The starting design was a 71-residue minibinder that laid a helix across a hydrophobic patch of thymidylate synthase and slotted its final strand between two of the target's strands. All binding verdicts here trace back to a prediction of the interface, so structures and outcomes alike were computed, not measured.

Target: MKQYQFLIKDILENGYETDDRTGTGTIALFGTKLRWDLTKGFPAVTTKKLAWKACIAELLWFLSGSTNVNDLRLIQHDSLIQGKTVWDENYENQAKDLGYHSGELGPIYGKQWRDFGGVDQIIEVIDRIKKLPNDRRQIVSAWNPAELKQMALPPCHMFYQFNVRNDYLDLQWYQRSVDVFLG

Starting binder: QEAGRFRITSIELDPDDPGRILKLSVEFDGDDDDPSPVTKAAMLAPIIVALINADDDDDKPKFKLRVEVVQ

Predicted starting complex, target first:
């Protein structure tokens, strides 16, 4: 976790100095990178308390294709009603203003991962890794410009890419820089 | 299916929707209790490998996993 701790410390101590060089705030101007070899340990950083179960629940929720916060609540808390999720504020503050109800968030991650214009990107990338492991087109994208305005929250995790070489599977995950600490 | 202190011990899929996970059993080492948002990639990689391996039980490759977060 040393790289991540250096990044956090740099932002806290030198942030306004680095913002000058980044200019008007595009992802390309923020160009930071964290790399982990998971055979050497799990990358755990102490910026969030007790979040690993919530993180798994969110990932399972995205993989299910659901865009309803109550489905996340069921996965995370075994309840459709009780328990806080990290998506509750997006429902209350953005989804309702867009005209959604009953826990719906619009065509966010789950919809894009499982139905991007009719394409199930999860099933296709799994199939491609199995059948064509050397292929360079092993990408899942949540950034669907046609549907961004319909989402309660535009994606912070824009896309990810797999690379298979020898007995390694690499996952490269792209996110907007504003979400370094939120994931 | 393994990323350091995070190990998937079993996975049950919806037979009609193999991307939908009905049950996931994990072992997580309790020494480290505050995973970061960047650790989502580190959790996703072994879950995807478990999905890759779920429909064929014989001679499953065990990948060495690496993750990289770019912003």
């Amino acid at each position: 976790m040393k790289q991540y701790q250096f990044l956090i410390k740099d932002i806290l101590e030198n942030g306004y100095e680095t913002d000058d060089r980044t200019g008007t705030g595009t992802i390309a101007l923020f160009g930071t990178k964290l790399r982990w070899d998971l055979t050497k340990g799990f990358p755990a950083v102490t910026t969030k308390k007790l979040a690993w179960k919530a993180c798994i629940a969110e990932l399972l929720w995205f993989l299910s294709g659901s865009t309803n916060v109550n489905d996340l609540r069921l996965i995370q808390h075994d309840s459709l009603i009780q328990g806080k999720t990290v998506w509750d504020e997006n429902y209350e503050n953005q989804a309702k203003d867009l005209g959604y109800h009953s826990g719906e968030l619009g065509p966010i991650y789950g919809k894009q991962w499982r139905d991007f214009g009719g394409v199930d990107q999860i099933i296709e990338v799994i199939d491609r890794i199995k059948k064509l492991p050397n292929d360079r087109r092993q990408i899942v994208s949540a950034w669907n410009p046609a549907e961004l305005k319909q989402m309660a929250l535009p994606p912070c995790h824009m896309f990810y890419q797999f690379n298979v070489r020898n007995d390694y599977l690499d996952l490269q995950w792209y996110q907007r820089s504003v979400d370094v600490f939120l994931g | 299916q393994e990323a350091g202190r995070f190990r998937i011990t079993s996975i049950e899929l919806d037979p009609d929707d193999p991307g939908r996970i009905l049950k996931l059993s994990v072992e997580f080492d309790g020494d480290d209790d505050d995973p970061s948002p960047v650790t989502k990639a580190a959790m996703l990689a072994p879950i995807i490998v478990a999905l890759i391996n779920a429909d064929d039980d014989d001679d499953k490759p065990k990948f060495k996993l690496r993750v990289e977060v770019v912003q």

Binder helix residues M43 and L44 rested against the target's F42, W52 and W173, among others. Binder residues 64 to 71 made backbone hydrogen bonds with target residues 31 to 38 on one side and 167 to 175 on the other. Each mutant changed two positions in the running best binder.

F28D with E68V was predicted to be highly detrimental to binding, and no reliable pose emerged. Loop residue F28 had leaned on target F42 and W52, while strand residue E68 had formed a salt bridge with target K33. Putting a charge against aromatic rings could be costly, but the mutations were not separated.

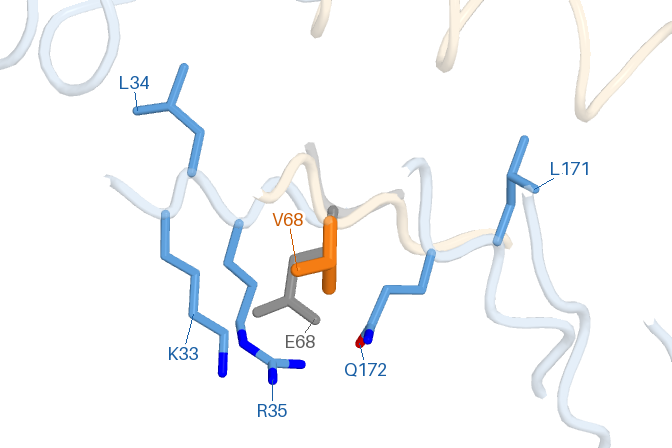
E68V near target K33, R35 and Q172, with the old side chain gray, the new one orange and target residues blue. Only one of the repeated predictions is pictured each time, with dashes for its possible hydrogen bonds; the description keeps to bonds found in a majority of the models.

What V38L and E68T produced was essentially unaltered predicted binding. In the helix, leucine traded target L34 for W36 and P43. Threonine gave up the salt bridge but kept the backbone bonds to target L171 and W173, suggesting that this charge pair was dispensable.

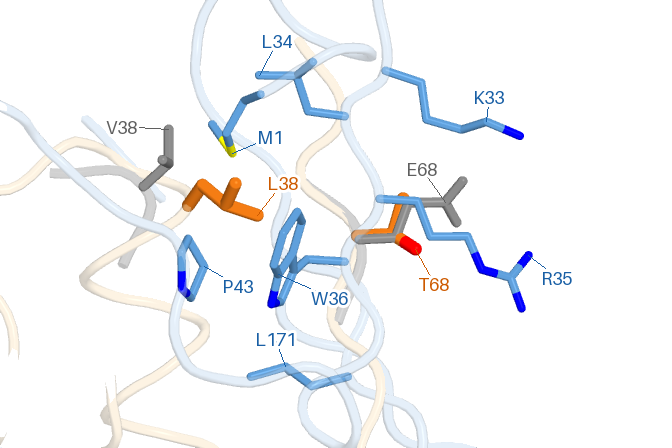
E68T and V38L with target K33, R35, W36 and P43.

The F28Y and V70F mutant probably bound about as strongly as the running best. Tyrosine stayed on target W52, exchanging F42 for L50. On the strand, phenylalanine met the same target residues as valine, K33, Q172 and Y174, so its bulk found no new partner.

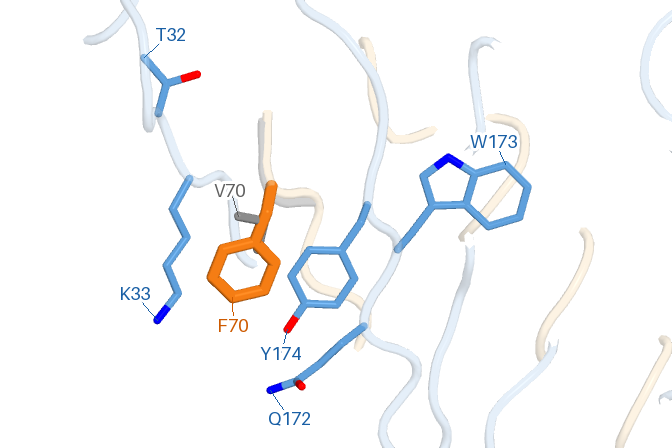
V70F beside target K33, Q172 and Y174.

For the binder carrying G4M and R66Y, the modelled association was strongly disfavored. Loop residue 4 lost its backbone bond to target L38. On the strand, tyrosine kept its backbone pairing but could not replace arginine's salt bridge to target D170. Either loss may have mattered.

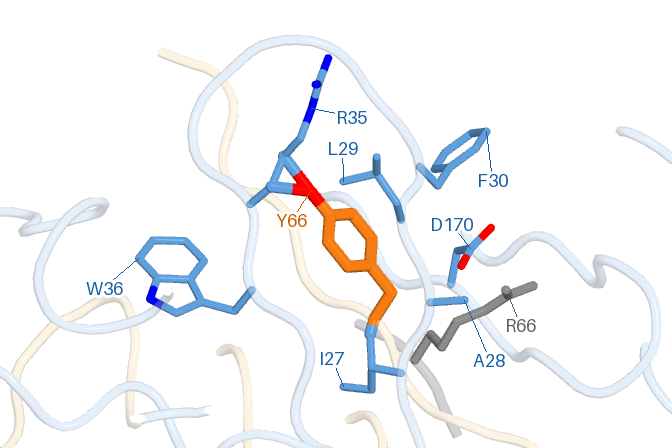
R66Y near target R35, W36 and D170.

With L24W and R66L, interaction with the target was also expected to suffer badly. Tryptophan, on the binder's second strand, simply took over the contact with target L60. Leucine again removed the positive charge beside target D37 and D170, a plausible but unisolated cause.

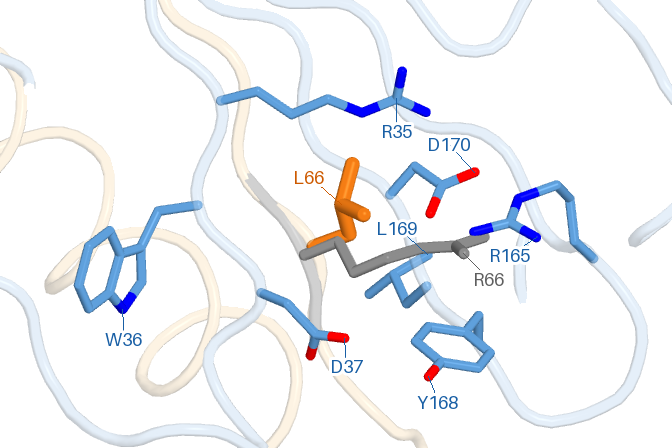
R66L among target R35, D37 and D170.

Together, A3R and F63Y were predicted to be neutral for binding. Arginine left target L38 and only grazed the neighboring loop, while tyrosine retained phenylalanine's contacts with target V164 and L169. Both binder loop positions appeared to tolerate some polarity.

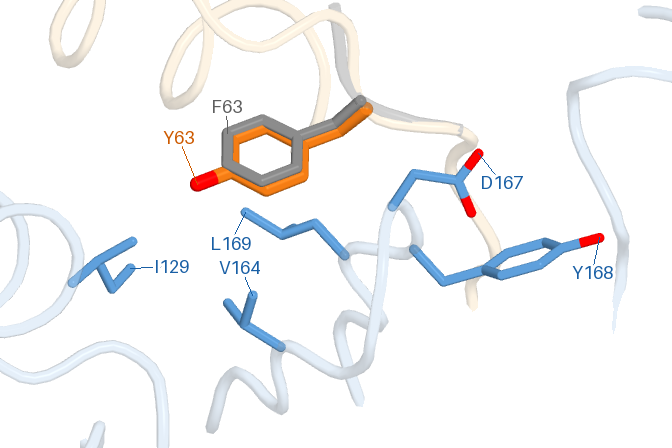
F63Y alongside target V164 and L169.

E68Q plus V70F produced little change in computed binding. Glutamine lost the salt bridge but preserved the hydrogen bond to target Q172, and phenylalanine again matched valine's contacts. Position 68 apparently needed no negative charge.

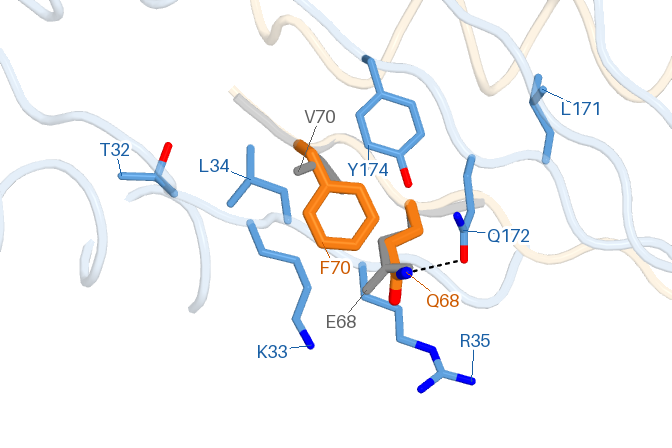
E68Q and V70F with target K33, Q172 and Y174.

The F63L and K64A mutant was predicted to bind less strongly. Leucine reached target L169 but no longer V164. Alanine, at the start of the final strand, lost both a salt bridge and a backbone bond to target D167. Shortening both side chains probably loosened this end.

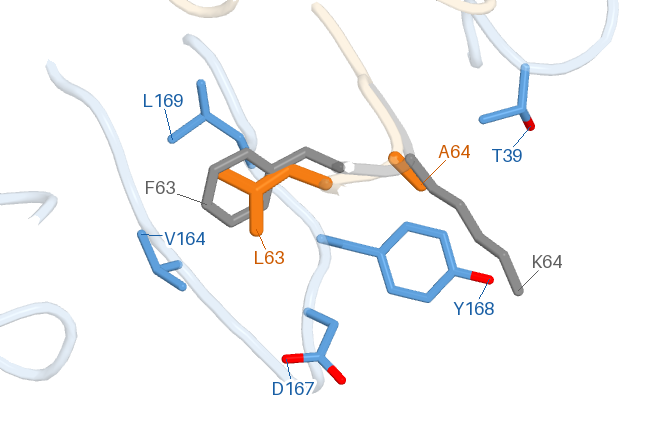
K64A and F63L near target V164, D167 and L169.

For G19A with D34V, the predicted association was favored over the starting design, and this mutant became the running best. Loop residue 19 only brushed the target near I123, before and after. Valine gave up aspartate's backbone bond to target V45 and its contacts with T46 and K48, just skimming A51. These contacts did not explain the gain.

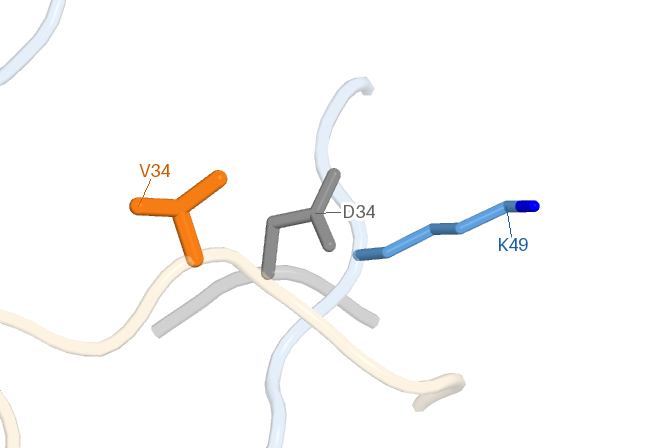
D34V near target K49, with the old binder laid onto the new pose.

With L65I and R66K, the modelled interaction was largely unaffected. Isoleucine held target L38 but let go of L169. Lysine lost the D170 salt bridge and sat near the target's positive R35 and R165. That particular bridge thus seemed expendable, at least when position 66 stayed positive.

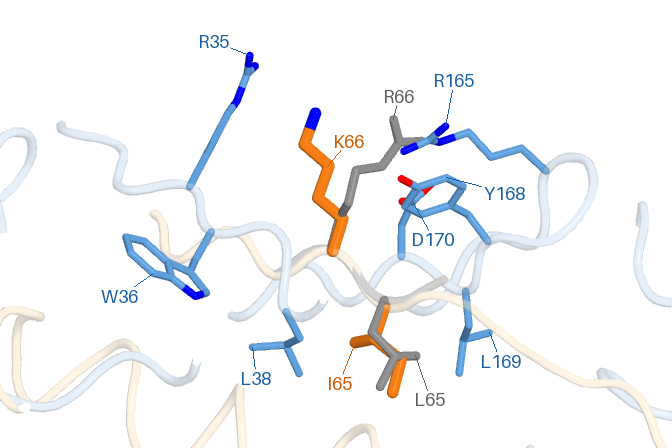
R66K and L65I with target R35, L38, R165 and D170.

F63P with K64E was predicted to be very damaging to binding. Proline made no lasting target contact, and glutamate brought a like charge toward target D167, losing lysine's salt bridge and backbone pairing. The pose shifted and binder L44 left target L171 and W173, so the disturbance apparently spread to the helix.

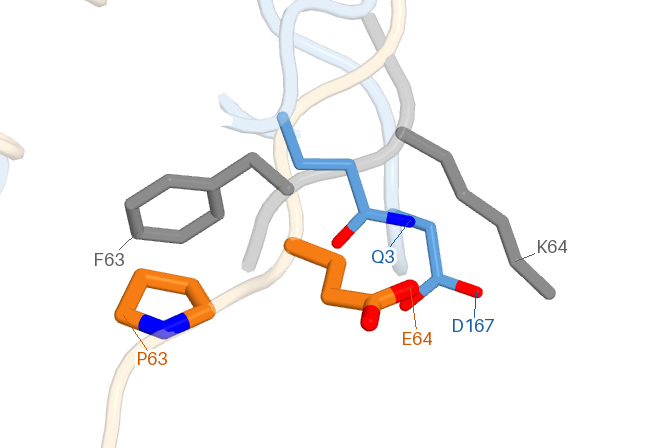
K64E and F63P near target Q3 and D167, with the old binder laid onto the new pose.

I48N and E68R produced far weaker predicted binding, with no dependable placement on the target. Helix residue I48 had touched target F162, a poor partner for a polar amide. E68 had been pairing with target K33 and R35, which might repel arginine. Either could account for the drop.

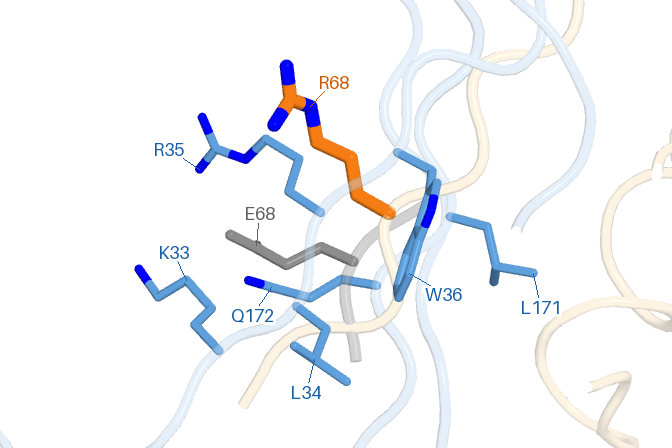
E68R near target K33 and R35, with the mutant laid onto the earlier design's pose.

The L65W and V70W mutant probably bound much less strongly. Tryptophan 65 lost the backbone bond to target L38 and the contact with L169, while tryptophan 70 lost the backbone bond to target Q175. The double rings may have been too bulky for the strands to stay paired.

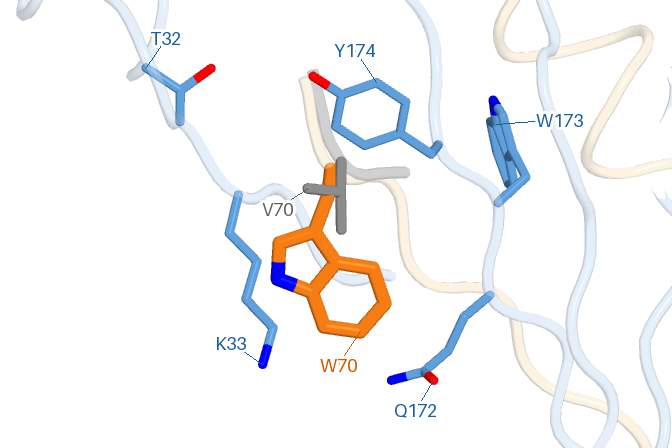
V70W beside target K33, Q172 and W173.

For the binder carrying P37E and L65Y, the computed association was favored, making it the running best, with G19A and D34V retained. In the helix, glutamate swapped proline's contact with target Q175 for a hydrogen bond to H157. Tyrosine preserved leucine's contacts with target L38 and L169, backbone bond included. Binder F28 also gained target A44 and T46. Neither mutation could be credited alone.

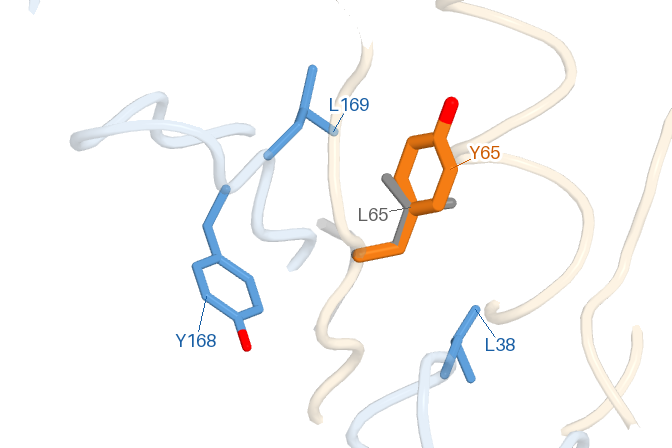
L65Y with target L38, Y168 and L169.

With R66Y and E68F, the interaction was expected to weaken. Backbone pairing survived, but the salt bridges to target D170 and R35 disappeared, as did the side-chain hydrogen bond to Q172. Aromatic rings seemed a poor match for this charged face of the sheet.

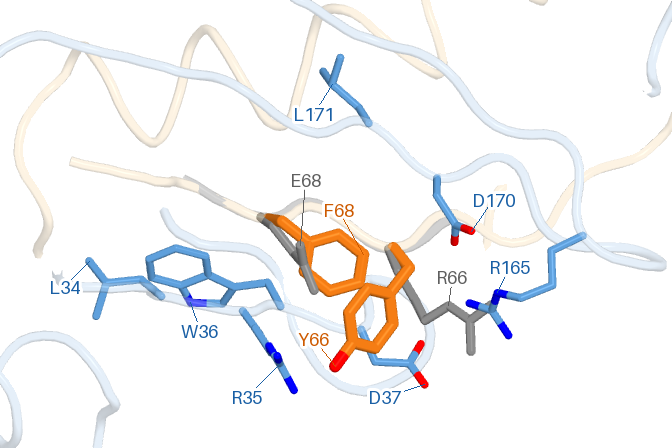
R66Y and E68F among target R35, D37 and D170.

Combining F28R and E37L was predicted to harm binding severely. Arginine kept only target W52 from phenylalanine's pocket, and binder G30 lost its bonds to target T46. Leucine touched target V178 but could not hydrogen bond to H157. As with aspartate, a charge at 28 may have unsettled the loop.

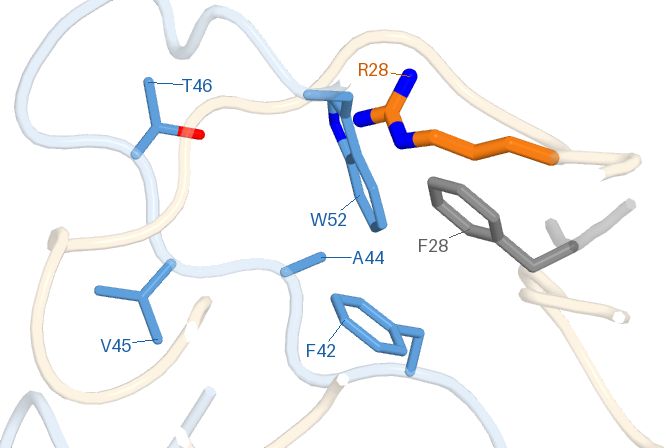
F28R with target F42, A44, T46 and W52.

What I21L and A45L produced was much weaker modelled binding. Loop residue 21 stayed on target L60. In the helix, leucine added target F162 and L169 to alanine's contact with L171, yet binder F28 and G30 lost their bonds to target T46. The larger side chain may have wedged the binder out of place.

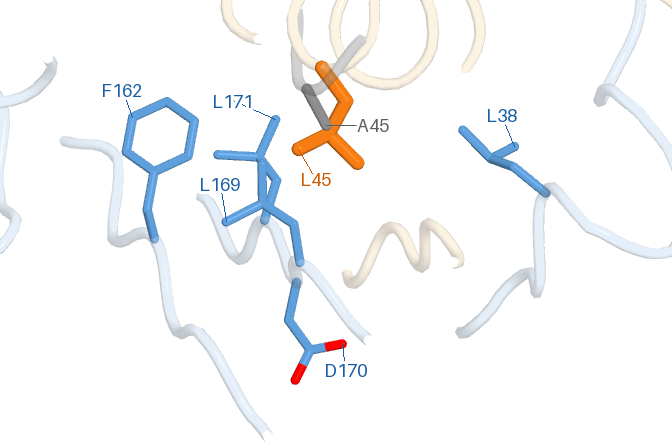
A45L against target F162, L169 and L171.

The F6L and P35R mutant was predicted to bind far less strongly. Leucine kept target F42 and added I56, but arginine left proline's site on target Y4 and barely reached T47 and K48. The pose moved, and binder F28 lost target F42 and A44. Proline may have been holding that loop in shape.

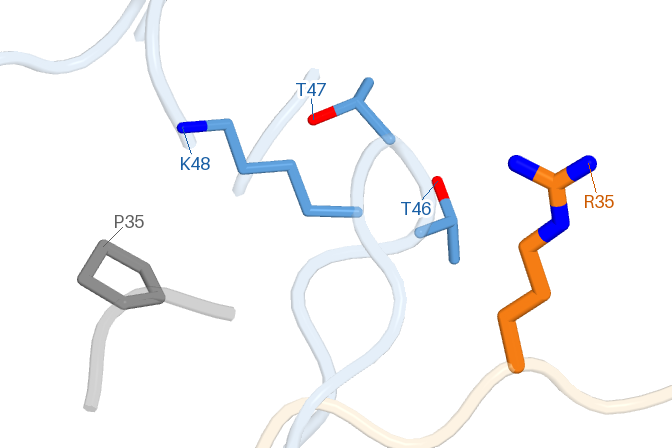
P35R near target T46, T47 and K48, with the old binder laid onto the new pose.

The best design overall carried G19A, D34V, P37E and L65Y. It had a confidently modelled interface and was predicted to bind far better than the start.

Final binder: QEAGRFRITSIELDPDDPARILKLSVEFDGDDDVPSEVTKAAMLAPIIVALINADDDDDKPKFKYRVEVVQ

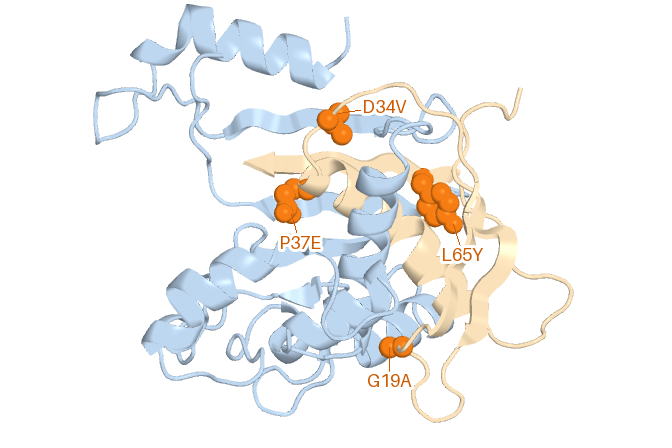
The whole final complex, with the target pale blue, the binder pale orange and side chains that differ from the start as orange spheres.

On this target, the predictions favor a fully paired strand at binder positions 64 to 71 beside a hydrophobic helix face built from M43, L44 and I48, with a small residue at 45. They favor aromatic rings at 28 and 63, for target W52 and L169 respectively, and a side chain at 65 that covers target L38 without tryptophan's bulk. Around that core, they lean toward lysine at 64 for target D167, a positive charge at 66, a polar or acidic residue at 68, and proline at 35. The best design also had valine at 34 and glutamate at 37, the latter reaching target H157.

Since mutations came in pairs, these preferences remain inferences. The predictions argue against charges at 28, proline at 63, charge reversals at 64 or 68, and any added bulk that costs backbone hydrogen bonds.